Scientist: The target is a DUF2493 domain-containing protein from Runella: MRTAIIGTRTANTKHYTQLCKMCDVLATLGGITEVISGGASGADALAERYAKENGLKITVIPADWKTHGKAAGPMRNTEIIEACDQVVALWDGKSTGTADTIRKAKQAGKQVYILRYDETPKVGEQMTLF

The starting antibody Fv, numbered sequentially along its heavy (H:) and light (L:) chains, is: VH: QVQLQQSDAELVKPGASVKISCKASGYTFTFGVMHWVKQKPEQGLEWIGYILVYFGETKYNEKFKGKATLTADKSSSTAYMQLNSLTSEDSAVYFCKMDPPGYWGQGTTLTVSS VL: DIVMTQSQKFMSTSLGNRVSVTCKASQNVNNALAWFQQKPGQSPKTLIYSATKRASGVPDRFTGSGSGTDFTLTINNVQSEDLAEYFCQQFNGNQQTFGGGTKLEIK

Colleague: Every structure and binding outcome here comes from computation, not experiment.

Scientist: What happens with isoleucine in place of H:Tyr50, in CDR-H2?

Colleague: It is expected to hurt relative to the starting design. The tyrosine rests against the target's Leu29, whereas isoleucine yields no reliable binding pose. The shorter, branched side chain may not reach that leucine.

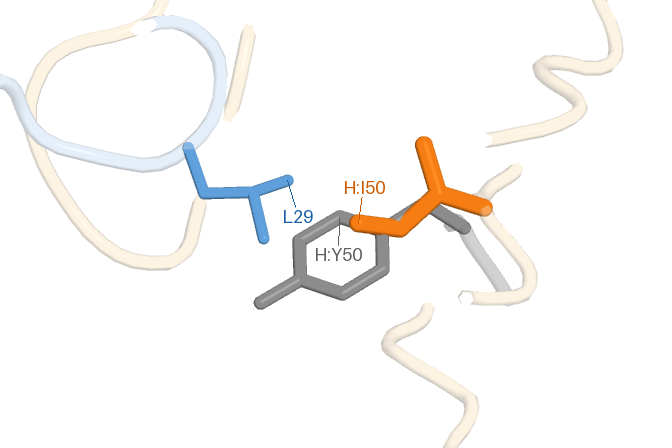
Isoleucine in place of H:Tyr50 near Leu29, with the old side chain gray, the new one orange and target residues blue. Throughout, dashed lines are the polar contacts of just the one model drawn; the text goes by what most predictions agree on, which may be fewer bonds.

Scientist: And tyrosine in place of H:Phe31, in CDR-H1?

Colleague: That is predicted to be neutral, so the starting design remains the current lead. Phenylalanine lies against the target's Gln18, Lys21 and Met127, while tyrosine only grazes Gln18 and Val25. The lost packing has no evident cost.

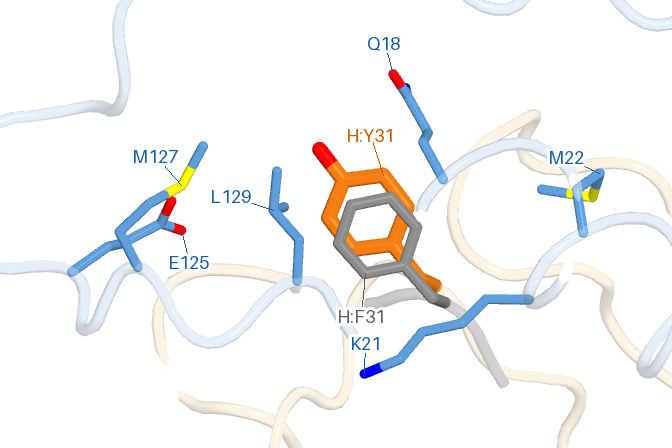
Tyrosine in place of H:Phe31, with target residues including Gln18, Lys21 and Met127.

Scientist: How about a design with histidine in place of H:Glu57 in CDR-H2 and tyrosine in place of L:Gly93 in CDR-L3?

Colleague: It scores level with the current lead and is set aside. Glutamate hydrogen-bonds to Tyr113, on a target strand; histidine leans on that ring and bonds to Gln111 instead. L:Tyr93 merely brushes Leu29 and Gly30, as glycine does, and H:Phe31 loses Gln18.

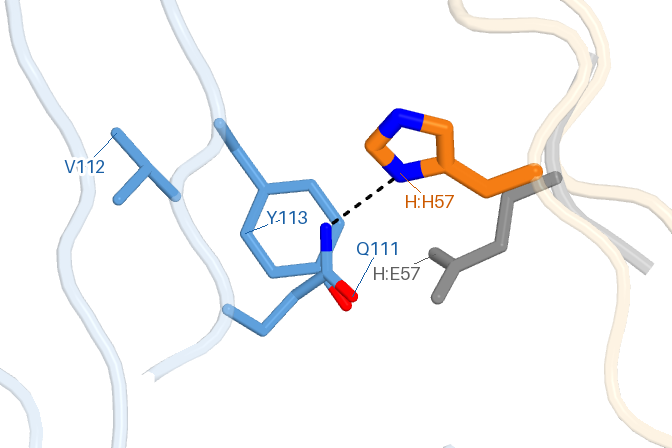
Histidine in place of H:Glu57, near Gln111 and Tyr113.

Scientist: What about methionine in place of L:Gln96, in CDR-L3?

Colleague: The calculation favors it, and it becomes the current lead. Glutamine skims Thr28 and Leu29, and methionine has no stable target contact. Elsewhere, L:Ala32 gains contact with Gly30 and H:Glu57 loses its bond to Tyr113. The benefit may be indirect, perhaps from removing a polar amide near the greasy Leu29.

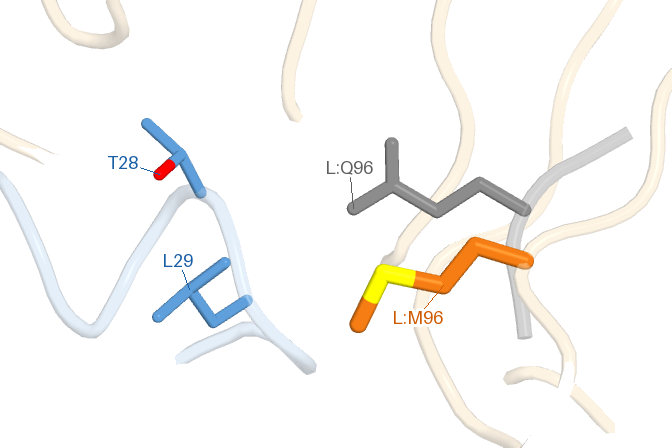
Methionine in place of L:Gln96, near Thr28 and Leu29.

Scientist: On that background, how does tyrosine in place of H:Phe31 fare?

Colleague: It is computed to be neutral and is not kept. Phenylalanine here contacts Gln18, Lys21 and Met22 on the target helix. Tyrosine keeps the first two and hydrogen-bonds to Gln18. The binder shifts, gaining contacts with Leu29 and Thr28 but losing the one between L:Ala32 and Gly30.

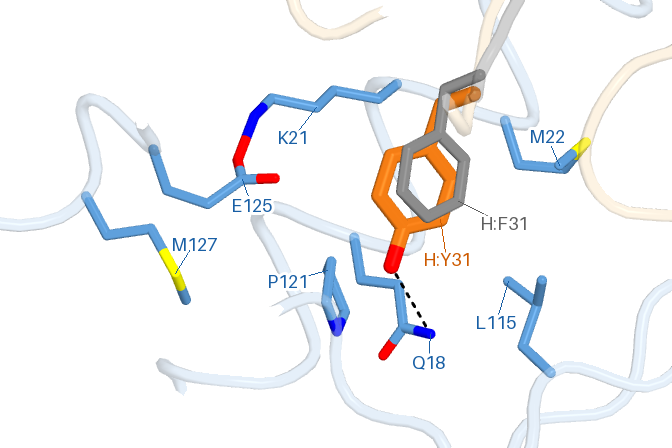
Tyrosine in place of H:Phe31, with target residues including Gln18, Lys21 and Met22.

Scientist: And phenylalanine in place of H:Pro100, in CDR-H3?

Colleague: That is predicted to be strongly deleterious. Proline sits against Val25, while phenylalanine meets Thr28 in an altered pose. H:Leu52 and L:Met96 pick up Leu29, but H:Asp99 loses Thr28, L:Phe91 loses Leu29 and L:Ala32 loses Gly30. A compact, rigid residue probably suits this close approach to the helix.

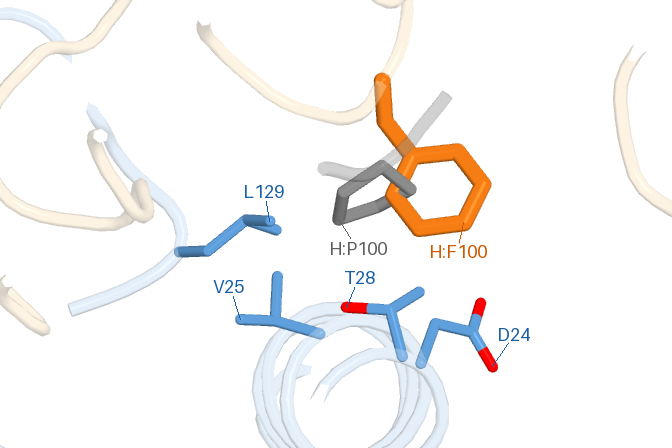
Phenylalanine in place of H:Pro100, with target residues including Val25 and Thr28.

Scientist: What about tyrosine in place of both H:Leu52 in CDR-H2 and L:Phe91 in CDR-L3?

Colleague: The design scores far below the current lead. Originally, H:Leu52 meets Tyr113, and L:Phe91 packs against Leu29 while making a backbone-to-backbone hydrogen bond with Gly30. With both tyrosines, no trustworthy pose emerges. Crowding is plausible, but this pair cannot separate the two mutations' effects.

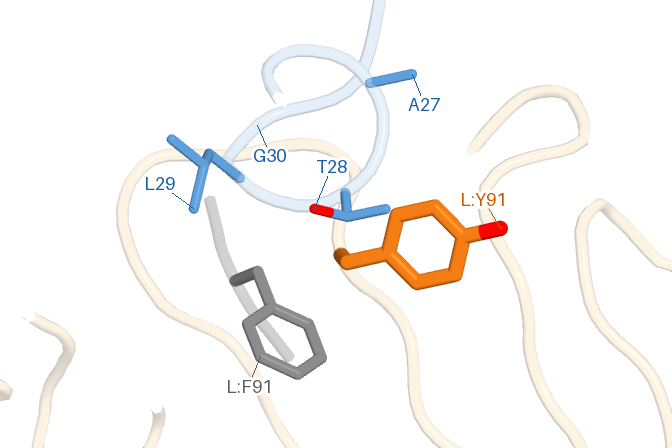
Tyrosine in place of L:Phe91, with target residues including Leu29 and Gly30.

Scientist: Suppose tyrosine in place of L:Phe91 comes with alanine in place of H:Gly32, in CDR-H1?

Colleague: That is expected to make little difference, so the current lead stands. Alanine, like glycine, hardly reaches Val25. L:Tyr91 trades Leu29 and the Gly30 bond for Thr28 as the binder moves. L:Ala32 also loses Gly30, but L:Met96 reaches Leu29 and H:Glu57 bonds to Gln111, which may compensate.

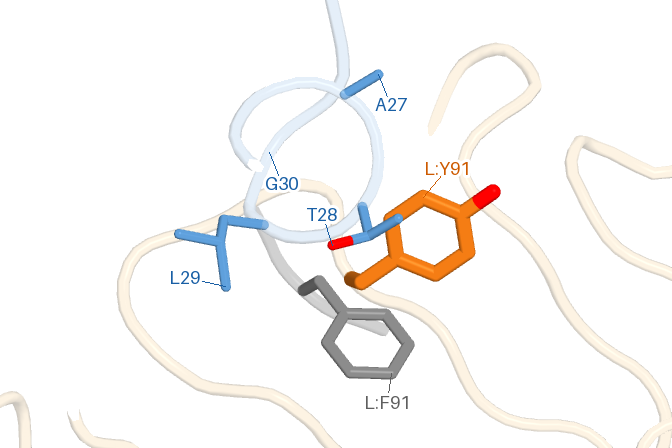
Tyrosine in place of L:Phe91, alongside Ala27, Thr28, Leu29 and Gly30.

Scientist: How does isoleucine in place of H:Phe31 do?

Colleague: It scores about the same and is not adopted. In a shifted pose, isoleucine retains Lys21 and Met22 and exchanges Gln18 for Phe130. H:Glu57 regains its bond to Tyr113, while L:Ala32 loses Gly30. An aromatic ring seems optional here.

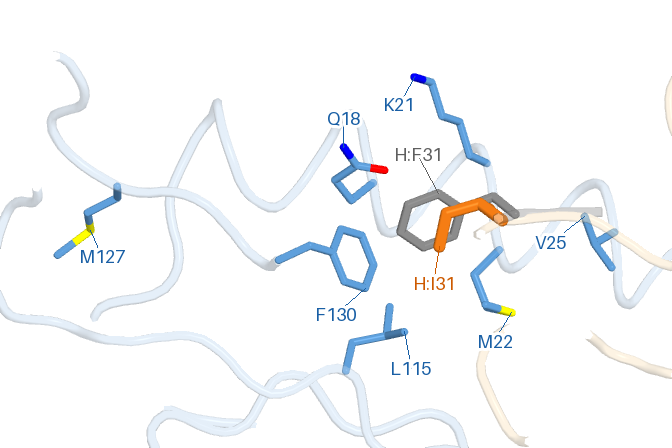
Isoleucine in place of H:Phe31, with target residues including Lys21, Met22 and Phe130.

Scientist: And serine in place of H:Gly32 together with isoleucine in place of H:Tyr50?

Colleague: The pair is predicted to be neutral, leaving the current lead unchanged. Serine stays marginal to Val25, isoleucine gives up Leu29, and H:Val33 loses Val25. However, L:Asn30 bonds to the backbone of Gly30, and L:Gly93 to that of Leu29. These may offset the losses, so the cost of removing H:Tyr50 appears to depend on context.

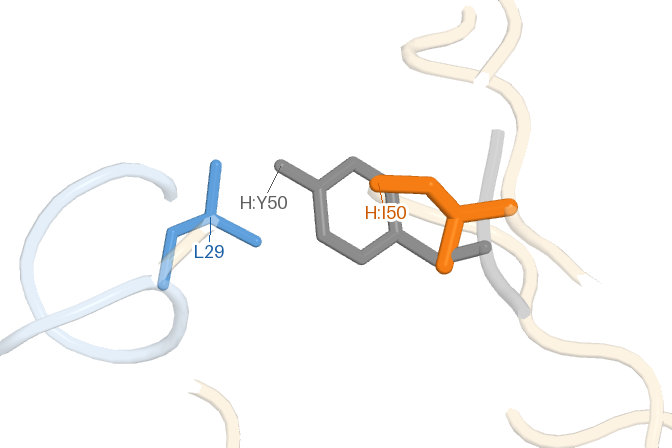
Isoleucine in place of H:Tyr50, near Leu29.

Scientist: What about phenylalanine in place of H:Tyr54 with leucine in place of H:Phe55, both in CDR-H2?

Colleague: The calculation heavily disfavors this design. Both original rings touch Met22, with H:Tyr54 also covering Leu115 and H:Phe55 covering Tyr113. The mutant has no dependable pose. Those rings probably bridge helix and strand, though the loss could stem from the missing hydroxyl, the missing ring or both.

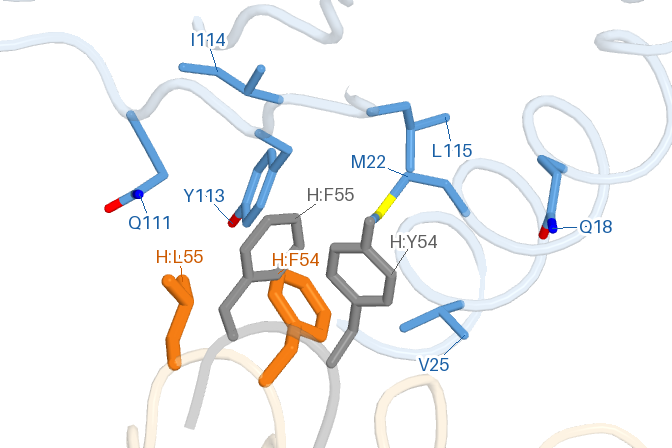
Phenylalanine in place of H:Tyr54 and leucine in place of H:Phe55, with target residues including Met22, Tyr113 and Leu115.

Scientist: And phenylalanine in place of H:Tyr103, in CDR-H3?

Colleague: It is computed to be neutral and is not carried forward. Neither residue holds a lasting contact with the target, so the hydroxyl presumably matters little.

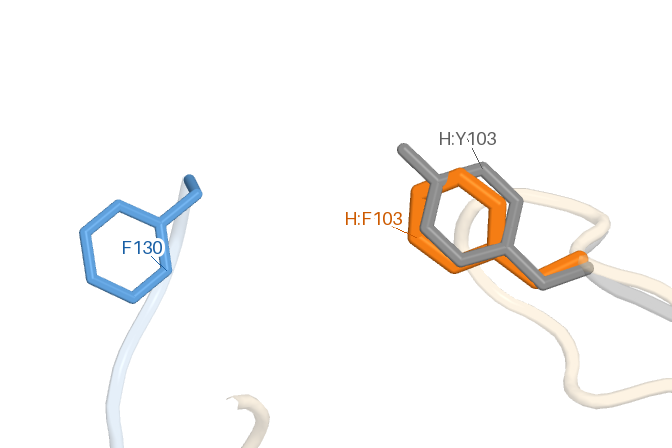
Phenylalanine in place of H:Tyr103, shown with Phe130.

Scientist: What does tyrosine in place of L:Phe91 do alone?

Colleague: It is expected to hurt. The backbone bond to Gly30 survives, but the ring moves from Leu29 to Thr28. In the shifted pose, H:Leu52 gains Leu29 and L:Ala32 loses Gly30. The hydroxyl may fit poorly beside the nonpolar leucine, although the pairing with H:Ala32 suggests this can be offset.

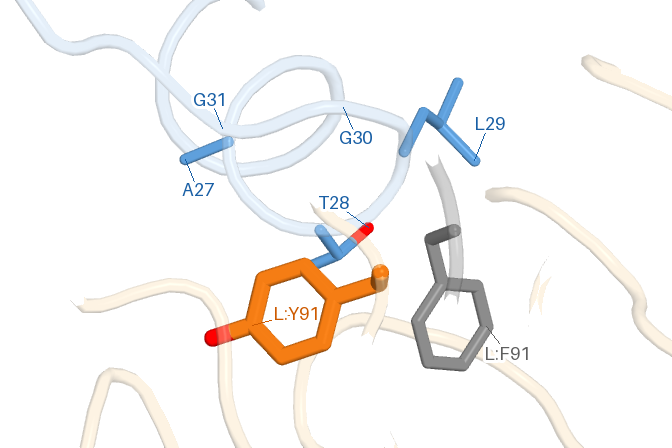
Tyrosine in place of L:Phe91, with target residues including Thr28, Leu29 and Gly30.

Scientist: How about valine in place of L:Ala32, in CDR-L1?

Colleague: That is predicted to be beneficial, and it joins L:Met96 in the current lead. Alanine touches only Gly30; valine adds Thr28, apparently filling space where the helix ends. As the binder resettles, H:Thr28 meets the target's Lys21, H:Pro100 reaches the target's Thr28, and H:Tyr54 hydrogen-bonds to the Arg116 backbone.

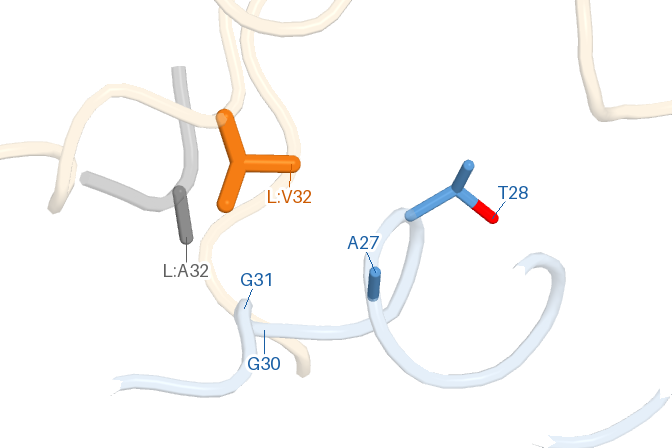
Valine in place of L:Ala32, with target residues including Thr28 and Gly30.

Scientist: And isoleucine in place of H:Hist35, in CDR-H1?

Colleague: It is computed to be highly unfavorable. Histidine only grazes Leu29, and isoleucine makes no persistent contact. Yet the three heavy-chain contacts just gained all disappear. The histidine may support the surrounding loops, since its own contact hardly explains such a drop.

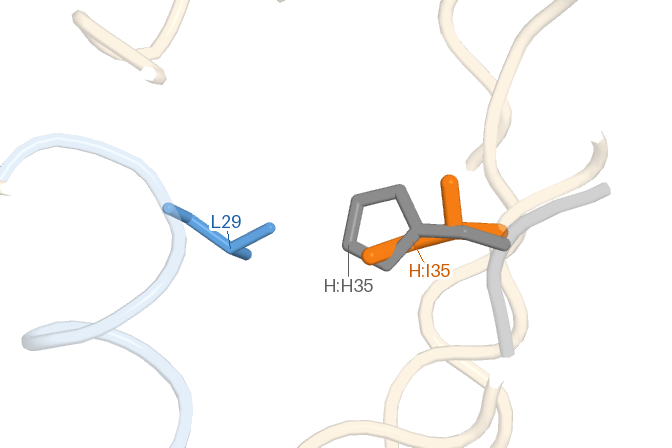
Isoleucine in place of H:His35, near Leu29.

Scientist: What about tyrosine in place of both H:Phe31 and L:Asn92, the latter in CDR-L3?

Colleague: This design scores above the current lead and replaces it. H:Phe31 contacts Gln18 and Leu115 here, whereas tyrosine lies against Gln18 and Lys21 and hydrogen-bonds to Gln18. H:Thr28 loses Lys21. L:Tyr92 just brushes Gly30, as asparagine does. The new bond may contribute, but H:Tyr31 alone is predicted neutral on earlier backgrounds, so neither mutation can take the credit.

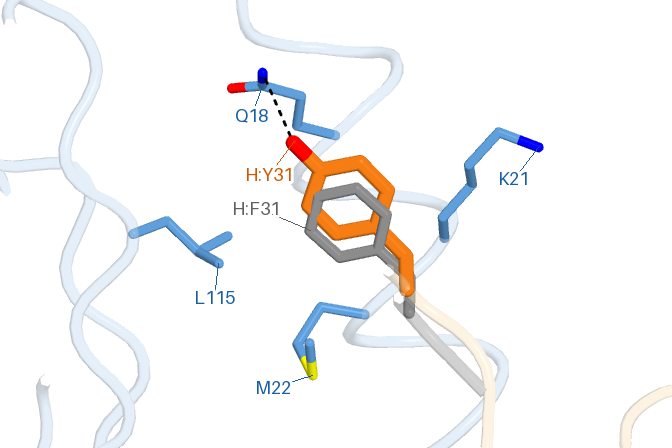
Tyrosine in place of H:Phe31, alongside Gln18, Lys21, Met22 and Leu115.

Scientist: And phenylalanine in place of H:Leu52?

Colleague: It is disfavored by the calculation and is not kept. Leucine contacts Tyr113, while phenylalanine also reaches Met22, Val25, Leu26 and Leu29, and H:Tyr27 gains a hydrogen bond to Lys21. The extra contacts do not explain the decline. A ring may be too bulky, which would also fit the design containing H:Tyr52.

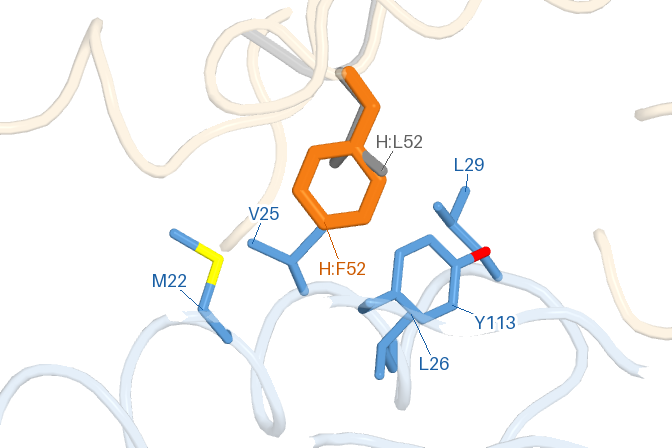
Phenylalanine in place of H:Leu52, among Met22, Val25, Leu26, Leu29 and Tyr113.

Scientist: Which design is best overall?

Colleague: The one combining L:Met96, L:Val32, H:Tyr31 and L:Tyr92. It scores far above the start, with a confidently predicted interface. Its sequence is: VH: QVQLQQSDAELVKPGASVKISCKASGYTFTYGVMHWVKQKPEQGLEWIGYILVYFGETKYNEKFKGKATLTADKSSSTAYMQLNSLTSEDSAVYFCKMDPPGYWGQGTTLTVSS VL: DIVMTQSQKFMSTSLGNRVSVTCKASQNVNNVLAWFQQKPGQSPKTLIYSATKRASGVPDRFTGSGSGTDFTLTINNVQSEDLAEYFCQQFYGNQMTFGGGTKLEIK

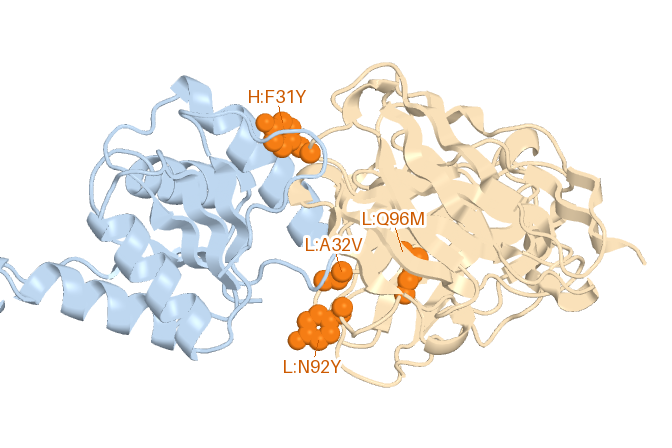
The final complex, with the target pale blue, the binder pale orange and side chains that differ from the start as orange spheres.

Scientist: So what does this target want from a binder?

Colleague: The predictions favor mostly nonpolar side chains, closely sized to the helix and its neighboring strand and loop. H:Tyr54 and H:Phe55 supply rings for Leu115, Tyr113 and Met22, with the smaller H:Leu52 against Tyr113. Compact H:Val33 and H:Pro100 cover Val25, while L:Val32 and H:Asp99 meet Thr28. H:Tyr50 and L:Phe91 pack against Leu29, and the L:Phe91 backbone bonds to Gly30.

H:31 tolerates several bulky residues, with tyrosine offering a bond to Gln18; the best design pairs it with L:Tyr92. Methionine at L:96 and histidine at H:35 are favored despite little direct contact.

The predictions argue against aromatic rings at H:52 or H:100, isoleucine at H:35, and trimming H:Tyr54 and H:Phe55 together. As lone mutations, isoleucine at H:50 and tyrosine at L:91 are also disfavored.